Reading side-chain changes in a minibinder

The target is a ribosomal protein/NADH dehydrogenase domain-containing protein from Saccharomycetales.

Target sequence: MSTKLVLSKSLRELRFFFSQTGSESAAVKSFLNKEYKTIKDSNPHLPVLIRECSNISPALIMRFEKGVEVKKSLDKLTEEEISSVLTKAIN

Starting minibinder: QSLEQRILNLVLNLPSAKDRATLERIIRKNSKYPPPPGGGYEVDVPYLLKGSPAARKAMERLLKRVEQ

Structure prediction before any mutation:
Amino acid sequence: MSTKLVLSKSLRELRFFFSQTGSESAAVKSFLNKEYKTIKDSNPHLPVLIRECSNISPALIMRFEKGVEVKKSLDKLTEEEISSVLTKAIN
Amino acid sequence: QSLEQRILNLVLNLPSAKDRATLERIIRKNSKYPPPPGGGYEVDVPYLLKGSPAARKAMERLLKRVEQ
Repeated sequence: MSTKLVLSKSLRELRFFFSQTGSESAAVKSFLNKEYKTIKDSNPHLPVLIRECSNISPALIMRFEKGVEVKKSLDKLTEEEISSVLTKAIN
Repeated sequence: QSLEQRILNLVLNLPSAKDRATLERIIRKNSKYPPPPGGGYEVDVPYLLKGSPAARKAMERLLKRVEQ
């Protein structure tokens, strides 16, 4: 995928949560495998952390300036819906 | 594939307990992020590329083993 994913300047950190086992994390793993490079290339200042833990539901925590955090569940979402969560949360 | 993409694939899709233990050791020695509470790992992939020469060799050996 060659589209750019320019995110808000107020966004300070992304943290993607997933489990290695179970089908619940398959979409987030596939999304990251495809889009991680695009996100990093489009937002070179933005830390994108990949957090693995057993028995967790997939989720995204977005940390903004002034300590504001937004958590979104990624459970049961498709790759396209995960992309939409990310792009909608930034404006 | 770039080295960054290969490491990402490894982080997302570990096949064995032995390989996971090796990855966790490399992260612990070469990441600025402490091990997360509750187990597992948390990583910013570019920071794994900044490891010592020994850690980079360990990462390359792990990648070759998994990619066979």

Nothing here has been tested in the lab: all structures and all effects on binding are computed predictions.

1. What does K57A, which trims a lysine in the binder's fourth helix, do to the starting design? The prediction is about the same. Neither lysine nor alanine keeps up any contact with the target, so the positive charge appears to contribute little there. The starting design remains the baseline, the leading design on which each new change is made and against which it is judged.

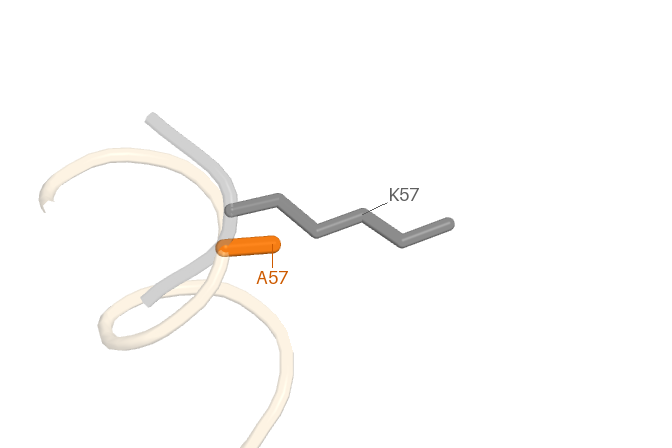
K57A has no target residue near enough to draw; close-ups show the old side chain in gray, the new one in orange and any target residues in blue. Only one of the repeated predictions is pictured each time, with dashes for its possible hydrogen bonds; the text follows the consensus of the predictions, so the two can differ.

2. How does P37W, a large aromatic in place of a binder loop proline, compare? It outperforms the baseline in silico and is carried forward. Both residues make a backbone hydrogen bond to target R51, so the contacts do not explain the gain.

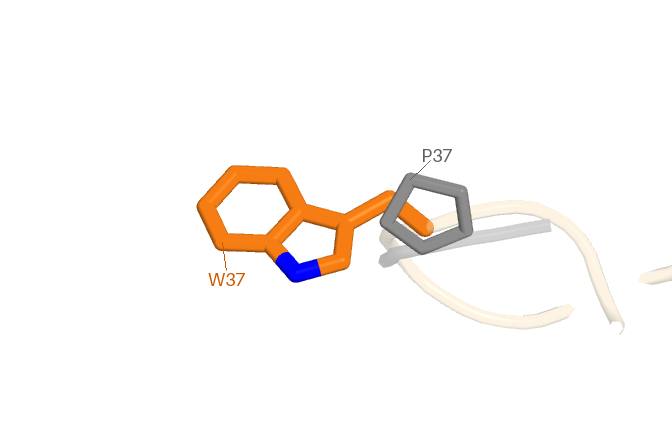
The binder's P37W change, with no target residue close enough to appear.

3. What happens with another aromatic, L12Y, in the binder's first helix? This change is predicted to weaken binding greatly, and leucine stays. L12 nestles against target F18, L32 and N33, and its backbone hydrogen-bonds to target K29. Tyrosine still meets L32 and N33, reaches target I50 and bonds to the L32 backbone, but gives up F18 and K29. Binder Q5 and L8 also lose contacts with N33, suggesting that the longer, more polar side chain unsettles the helix.

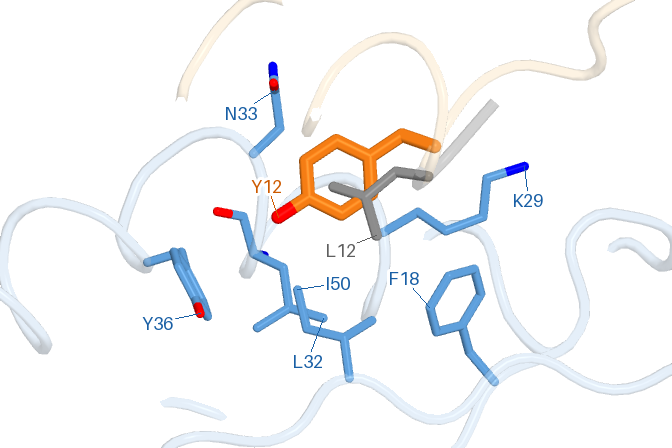
L12Y among target F18, K29, L32, N33, Y36 and I50.

4. What about G39W, which takes a binder loop position from the smallest residue to the largest? It comes out ahead in the prediction and joins P37W in the baseline. Position 39 keeps its backbone hydrogen bond to target R51 while its neighbors rearrange. Binder P35 replaces P36 against R51, and binder W37 loses its bond to that arginine. Binder D44 trades a hydrogen bond to target Y36 for one to the target V48 backbone, and binder Y47 gains one to the target P44 backbone. The benefit may therefore lie in how the loop settles, since the new ring shows no steady contact of its own.

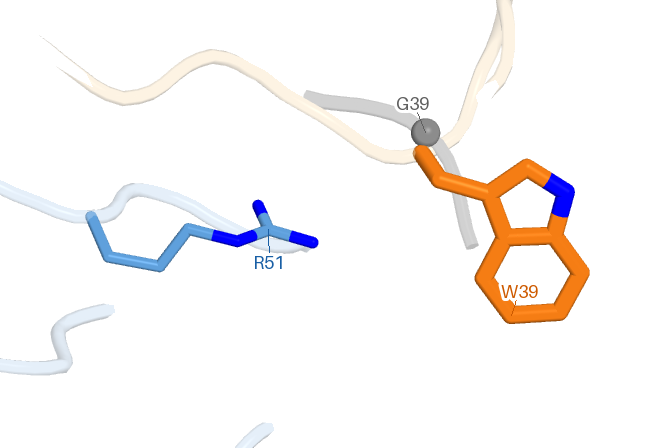
G39W beside target R51.

5. How does the same binder loop respond to P35A? The variant falls far behind in the prediction and is set aside. Proline rests its ring against target R51, whereas alanine only grazes it. Binder Y47 also loses its hold on target P44, H45 and P47, and binder E24 ends up near target E52, a like charge. Proline probably supplies both a contact surface and a backbone restraint that positions other residues.

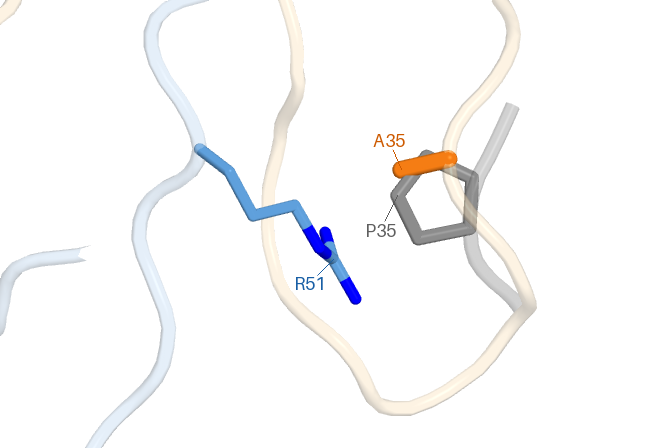
P35A next to target R51.

6. Does L8M, exchanging one hydrophobic residue for another in the binder's first helix, make a difference? It underperforms in silico, so the baseline keeps L8. Leucine lies against target N33 and Y36, while methionine keeps Y36 but leaves N33 for target I50. Binder Y47 again loses its contacts with the target loop. A branched leucine may seat this helix better than a flexible, unbranched methionine.

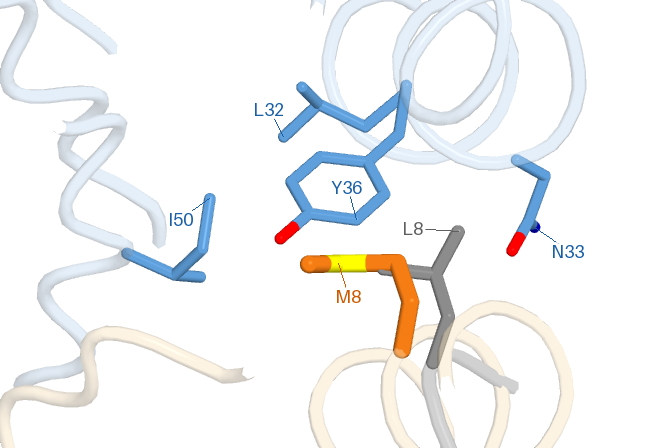
L8M with target L32, N33, Y36 and I50.

7. What does P46D do by adding a negative charge to the binder's third helix? Predicted binding is essentially unchanged, and proline is retained. P46 leans on target Y36 and K40. Aspartate stays against K40 and forms a salt bridge with it, but leaves Y36. Elsewhere, contacts come and go in the first helix, and binder Y47 loses its bond to target P44. The gains and losses seem to cancel.

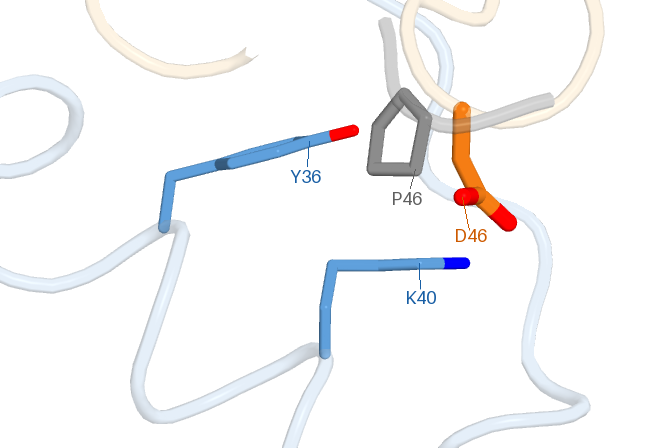
P46D near target Y36 and K40.

8. How does V43L, one extra carbon in the binder's strand, fare? It underperforms badly in silico and is dropped. Either residue pairs with target I50 through a backbone-to-backbone hydrogen bond. With leucine, however, binder V11 loses touch with I50, and binder L14 and Y47 lose hydrogen bonds to target Q20 and P44, respectively. Valine branches close to the backbone, a shape that suits strands, and the longer leucine may displace its neighbors.

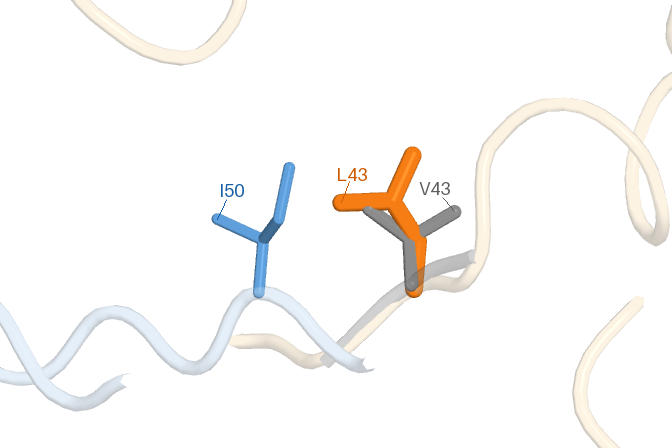
V43L alongside target I50.

9. What follows from Y47D, which puts a short acid in the binder's third helix? Binding is predicted to weaken, and the baseline stands. Tyrosine hydrogen-bonds to the backbone of target P44 and H45 and lies against target P47. Aspartate makes no lasting target contact. It probably lacks both the reach to meet that loop and the flat ring that fits well against a proline.

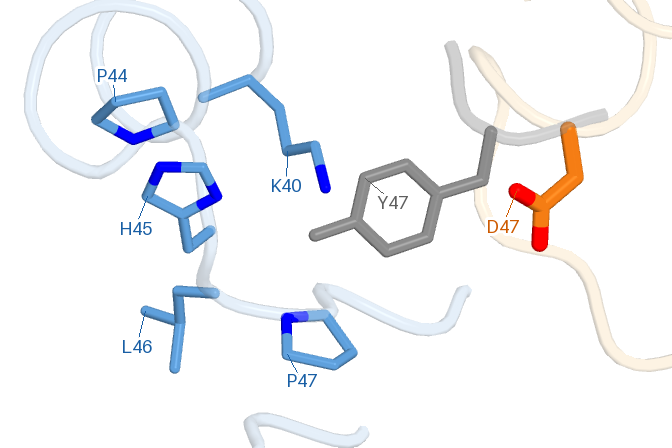
Y47D with target K40, P44, H45, L46 and P47.

10. What if E42W replaces an acid in the binder's strand with a broad ring? The design comes out far behind in the prediction, so glutamate stays. E42 forms a salt bridge with target R15 and lies along target L49 and R51. Tryptophan still covers L49 and R51 but cannot form the bridge, and binder V11 and Y41 lose their hydrogen bonds to target Q20. Removing a negative charge beside these arginines is a likely cause.

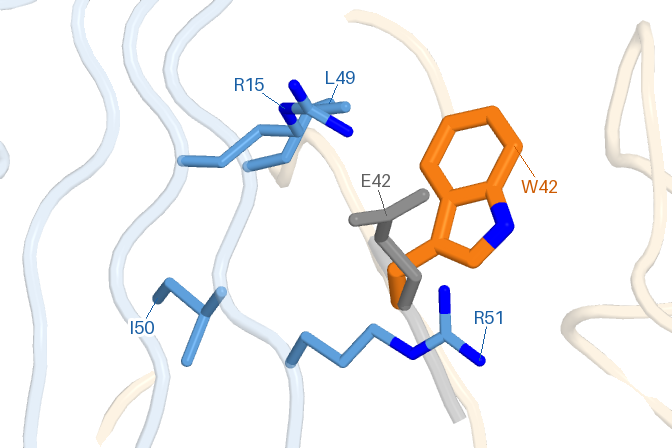
E42W facing target R15, L49, I50 and R51.

11. How does the smaller, strand-friendly residue in E42V do at that binder position? It too is predicted to weaken binding sharply and is not kept. Valine touches target L49 and R51, but the salt bridge to target R15 is gone. Binder W39 gains contact with target F17 and C53 while losing its backbone bond to R51. Since a small side chain also suffers, bulk alone seems unlikely to explain the previous step.

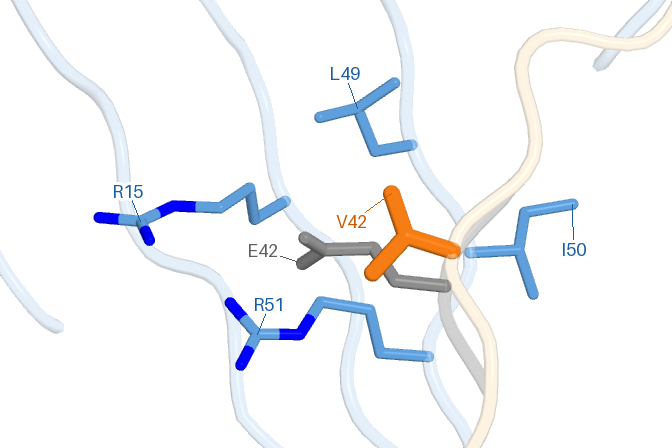
E42V facing target R15, L49, I50 and R51.

12. What is the effect of V11A, a shorter side chain in the binder's first helix? It underperforms by a wide margin in silico, leaving valine in place. The backbone hydrogen bond to target Q20 survives, but alanine no longer reaches target I50. Binder L8 also slips off target N33, and binder Y47 loses its hydrogen bonds to the target loop. Valine's methyl groups appear to fill a hydrophobic space that supports the wider interface.

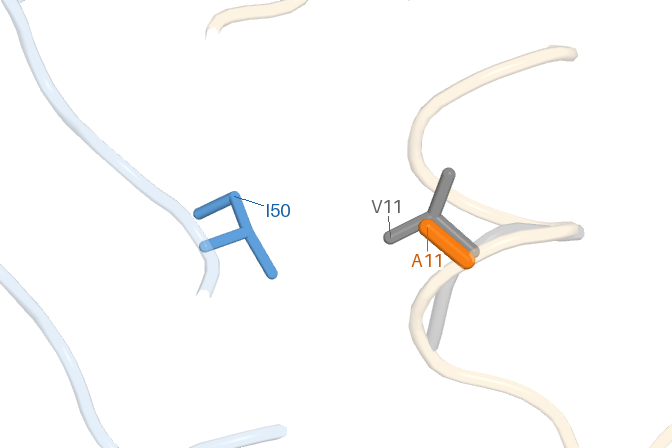
V11A beside target I50.

13. Where does E42F, with a wholly nonpolar ring in the binder's strand, place the design? It lands far behind the baseline in the prediction and is discarded. Phenylalanine contacts target R15, L49 and R51, the same partners as glutamate, but makes no salt bridge. Touching R15 is apparently a poor substitute for pairing with its charge.

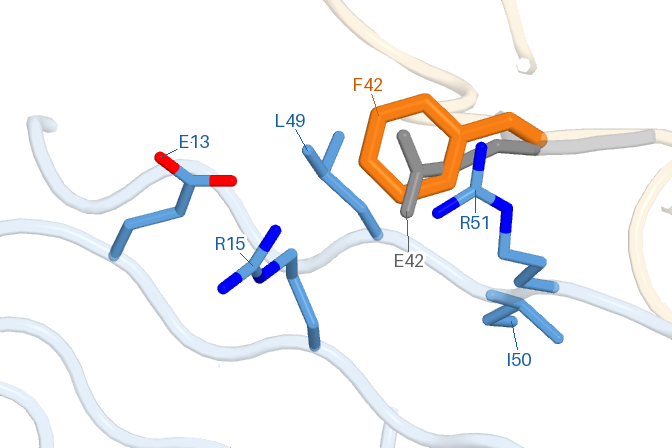
E42F with target E13, R15, L49, I50 and R51.

14. What does N13L do in the loop after the binder's first helix? The change is predicted to weaken binding, and asparagine remains. N13 only brushes target Q20 and K29, while leucine makes a backbone hydrogen bond to Q20. In exchange, binder L12 and L14 lose their backbone bonds to K29 and Q20, respectively, and binder L8 leaves target N33. A residue with little direct contact may still help hold its neighbors in position.

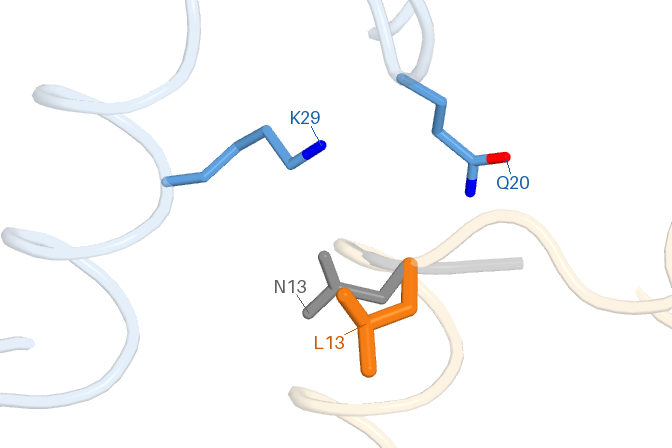
N13L near target Q20 and K29.

15. And L14P, which constrains the backbone at the next binder position? It is predicted to strengthen binding and enters the baseline alongside P37W and G39W. Leucine makes a backbone hydrogen bond to target Q20, whereas proline, which has no amide hydrogen to donate, sits against that residue. Binder N9 gains a hydrogen bond to target N33 as binder Q5 loses one, and binder L12 loses its bond to target K29. Proline may fix the loop in a shape that fits, outweighing those losses.

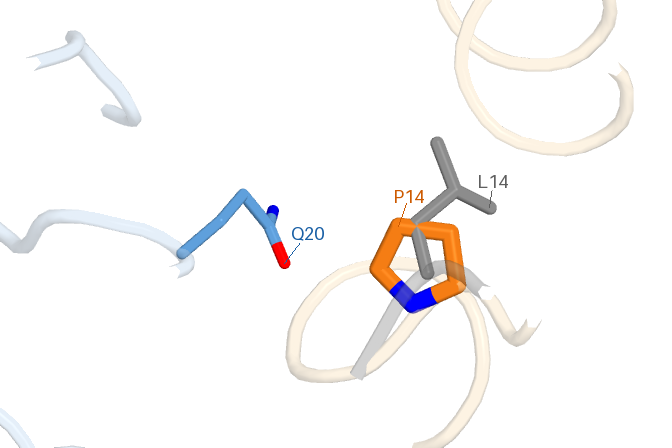
L14P next to target Q20.

16. Does N9D, turning an amide into an acid in the binder's first helix, shift the result? The two designs are roughly level in silico, and the baseline keeps N9. Both side chains hydrogen-bond to target N33. They are similar in size and each can accept a hydrogen bond, which probably matters more here than charge.

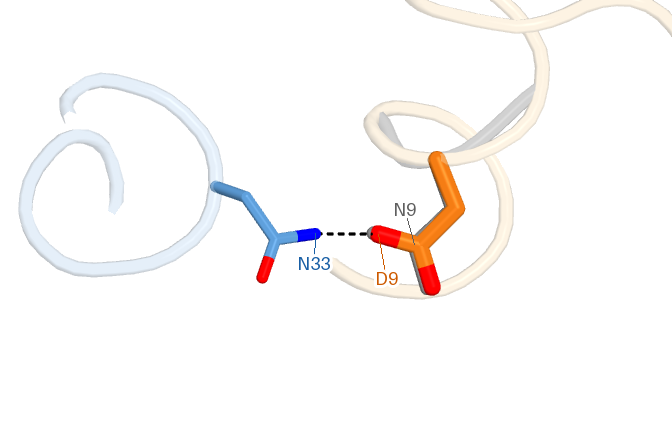
N9D beside target N33.

17. How does E42Y, offering a ring with a hydroxyl in the binder's strand, compare? It underperforms heavily in silico, and glutamate is retained. Tyrosine lies against target R15, L49 and R51 without a salt bridge, and binder V11 loses contact with target I50. As with tryptophan, valine and phenylalanine, the missing negative charge is the simplest explanation.

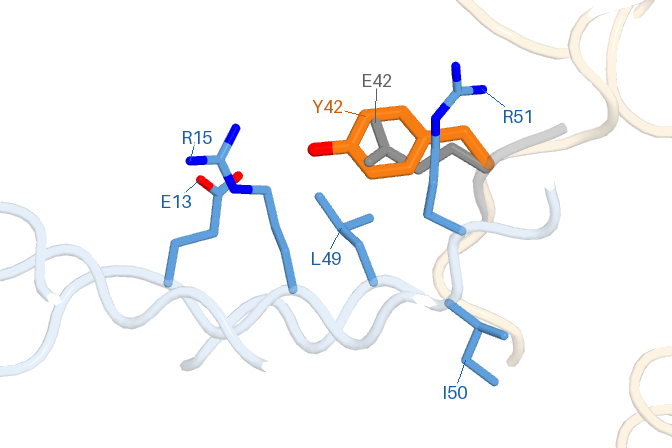
E42Y with target E13, R15, L49, I50 and R51.

18. What comes of G40S, which adds a small side chain just before the binder's strand? It comes out behind in the prediction and is not adopted. Glycine skims target R51, E52 and C53. Serine makes firmer contact with C53, but binder W39 and Y41 lose hydrogen bonds to target R51 and Q20, respectively, and binder V11 leaves target I50. The loop may need glycine's small size or backbone freedom.

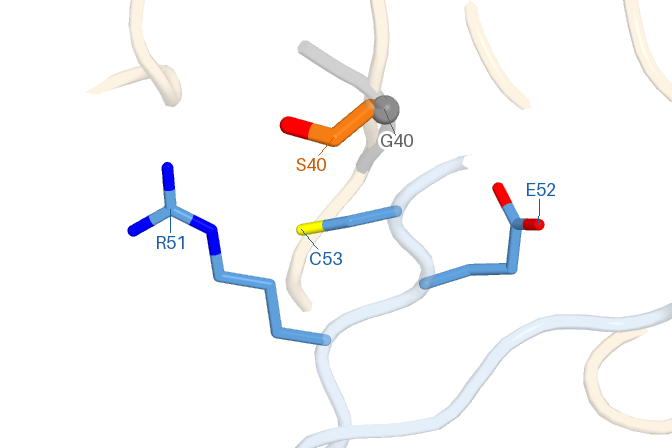
G40S near target R51, E52 and C53.

19. What does S31A change by removing a hydroxyl from a binder loop? Predicted binding holds about steady, and the baseline is unchanged. Neither residue has a persistent contact with the target, which is consistent with that result.

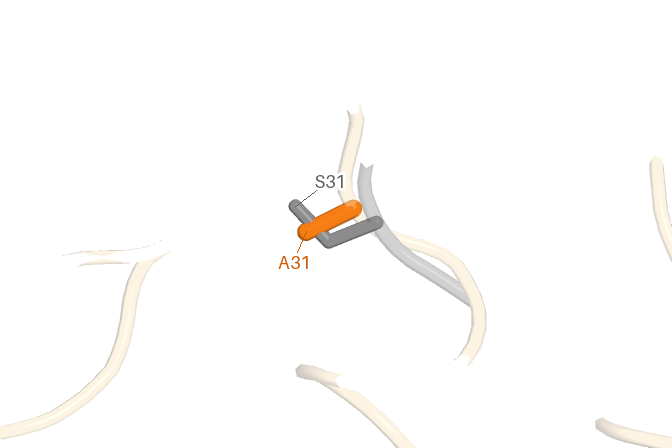
The binder's S31A change, with no target residue within drawing range.

The best design overall is the baseline from step 15, carrying L14P, P37W and G39W. It far outperforms the starting design in silico, and its interface is predicted with confidence.

Final sequence: QSLEQRILNLVLNPPSAKDRATLERIIRKNSKYPPPWGWGYEVDVPYLLKGSPAARKAMERLLKRVEQ

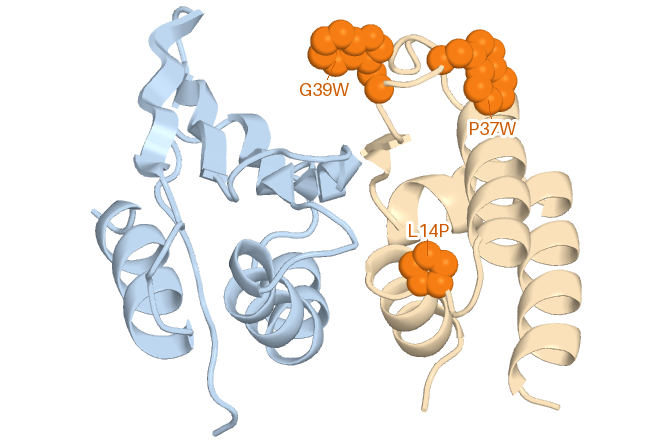
The whole final complex, with the target in pale blue, the binder in pale orange and side chains that differ from the start as orange spheres.

The predictions favor a binder whose strand pairs with the target's, through backbone hydrogen bonds from binder Y41 and V43 to target E52 and I50. On that strand they favor glutamate at 42, bridging to target R15, and a compact valine at 43. In the binder's first helix they favor branched hydrophobic residues: L8 against target N33 and Y36, V11 against target I50, and L12 against target F18 and L32. Binder Y47 adds a ring and hydrogen bonds at the target loop from P44 to P47. Salt bridges from binder R20 to target E52 and from binder D44 to target K40 are also modelled, though no step tests them directly.

In the binder's loops, the predictions favor prolines at 14 and 35, tryptophans at 37 and 39, asparagine at 13 and glycine at 40, perhaps largely for the shapes these allow. Binder positions 9, 31, 46 and 57 tolerate the changes tried. The changes to avoid, by these predictions, are removing the charge at 42, resizing the side chains at 11, 12 or 43, and taking away the rings at 35 or 47.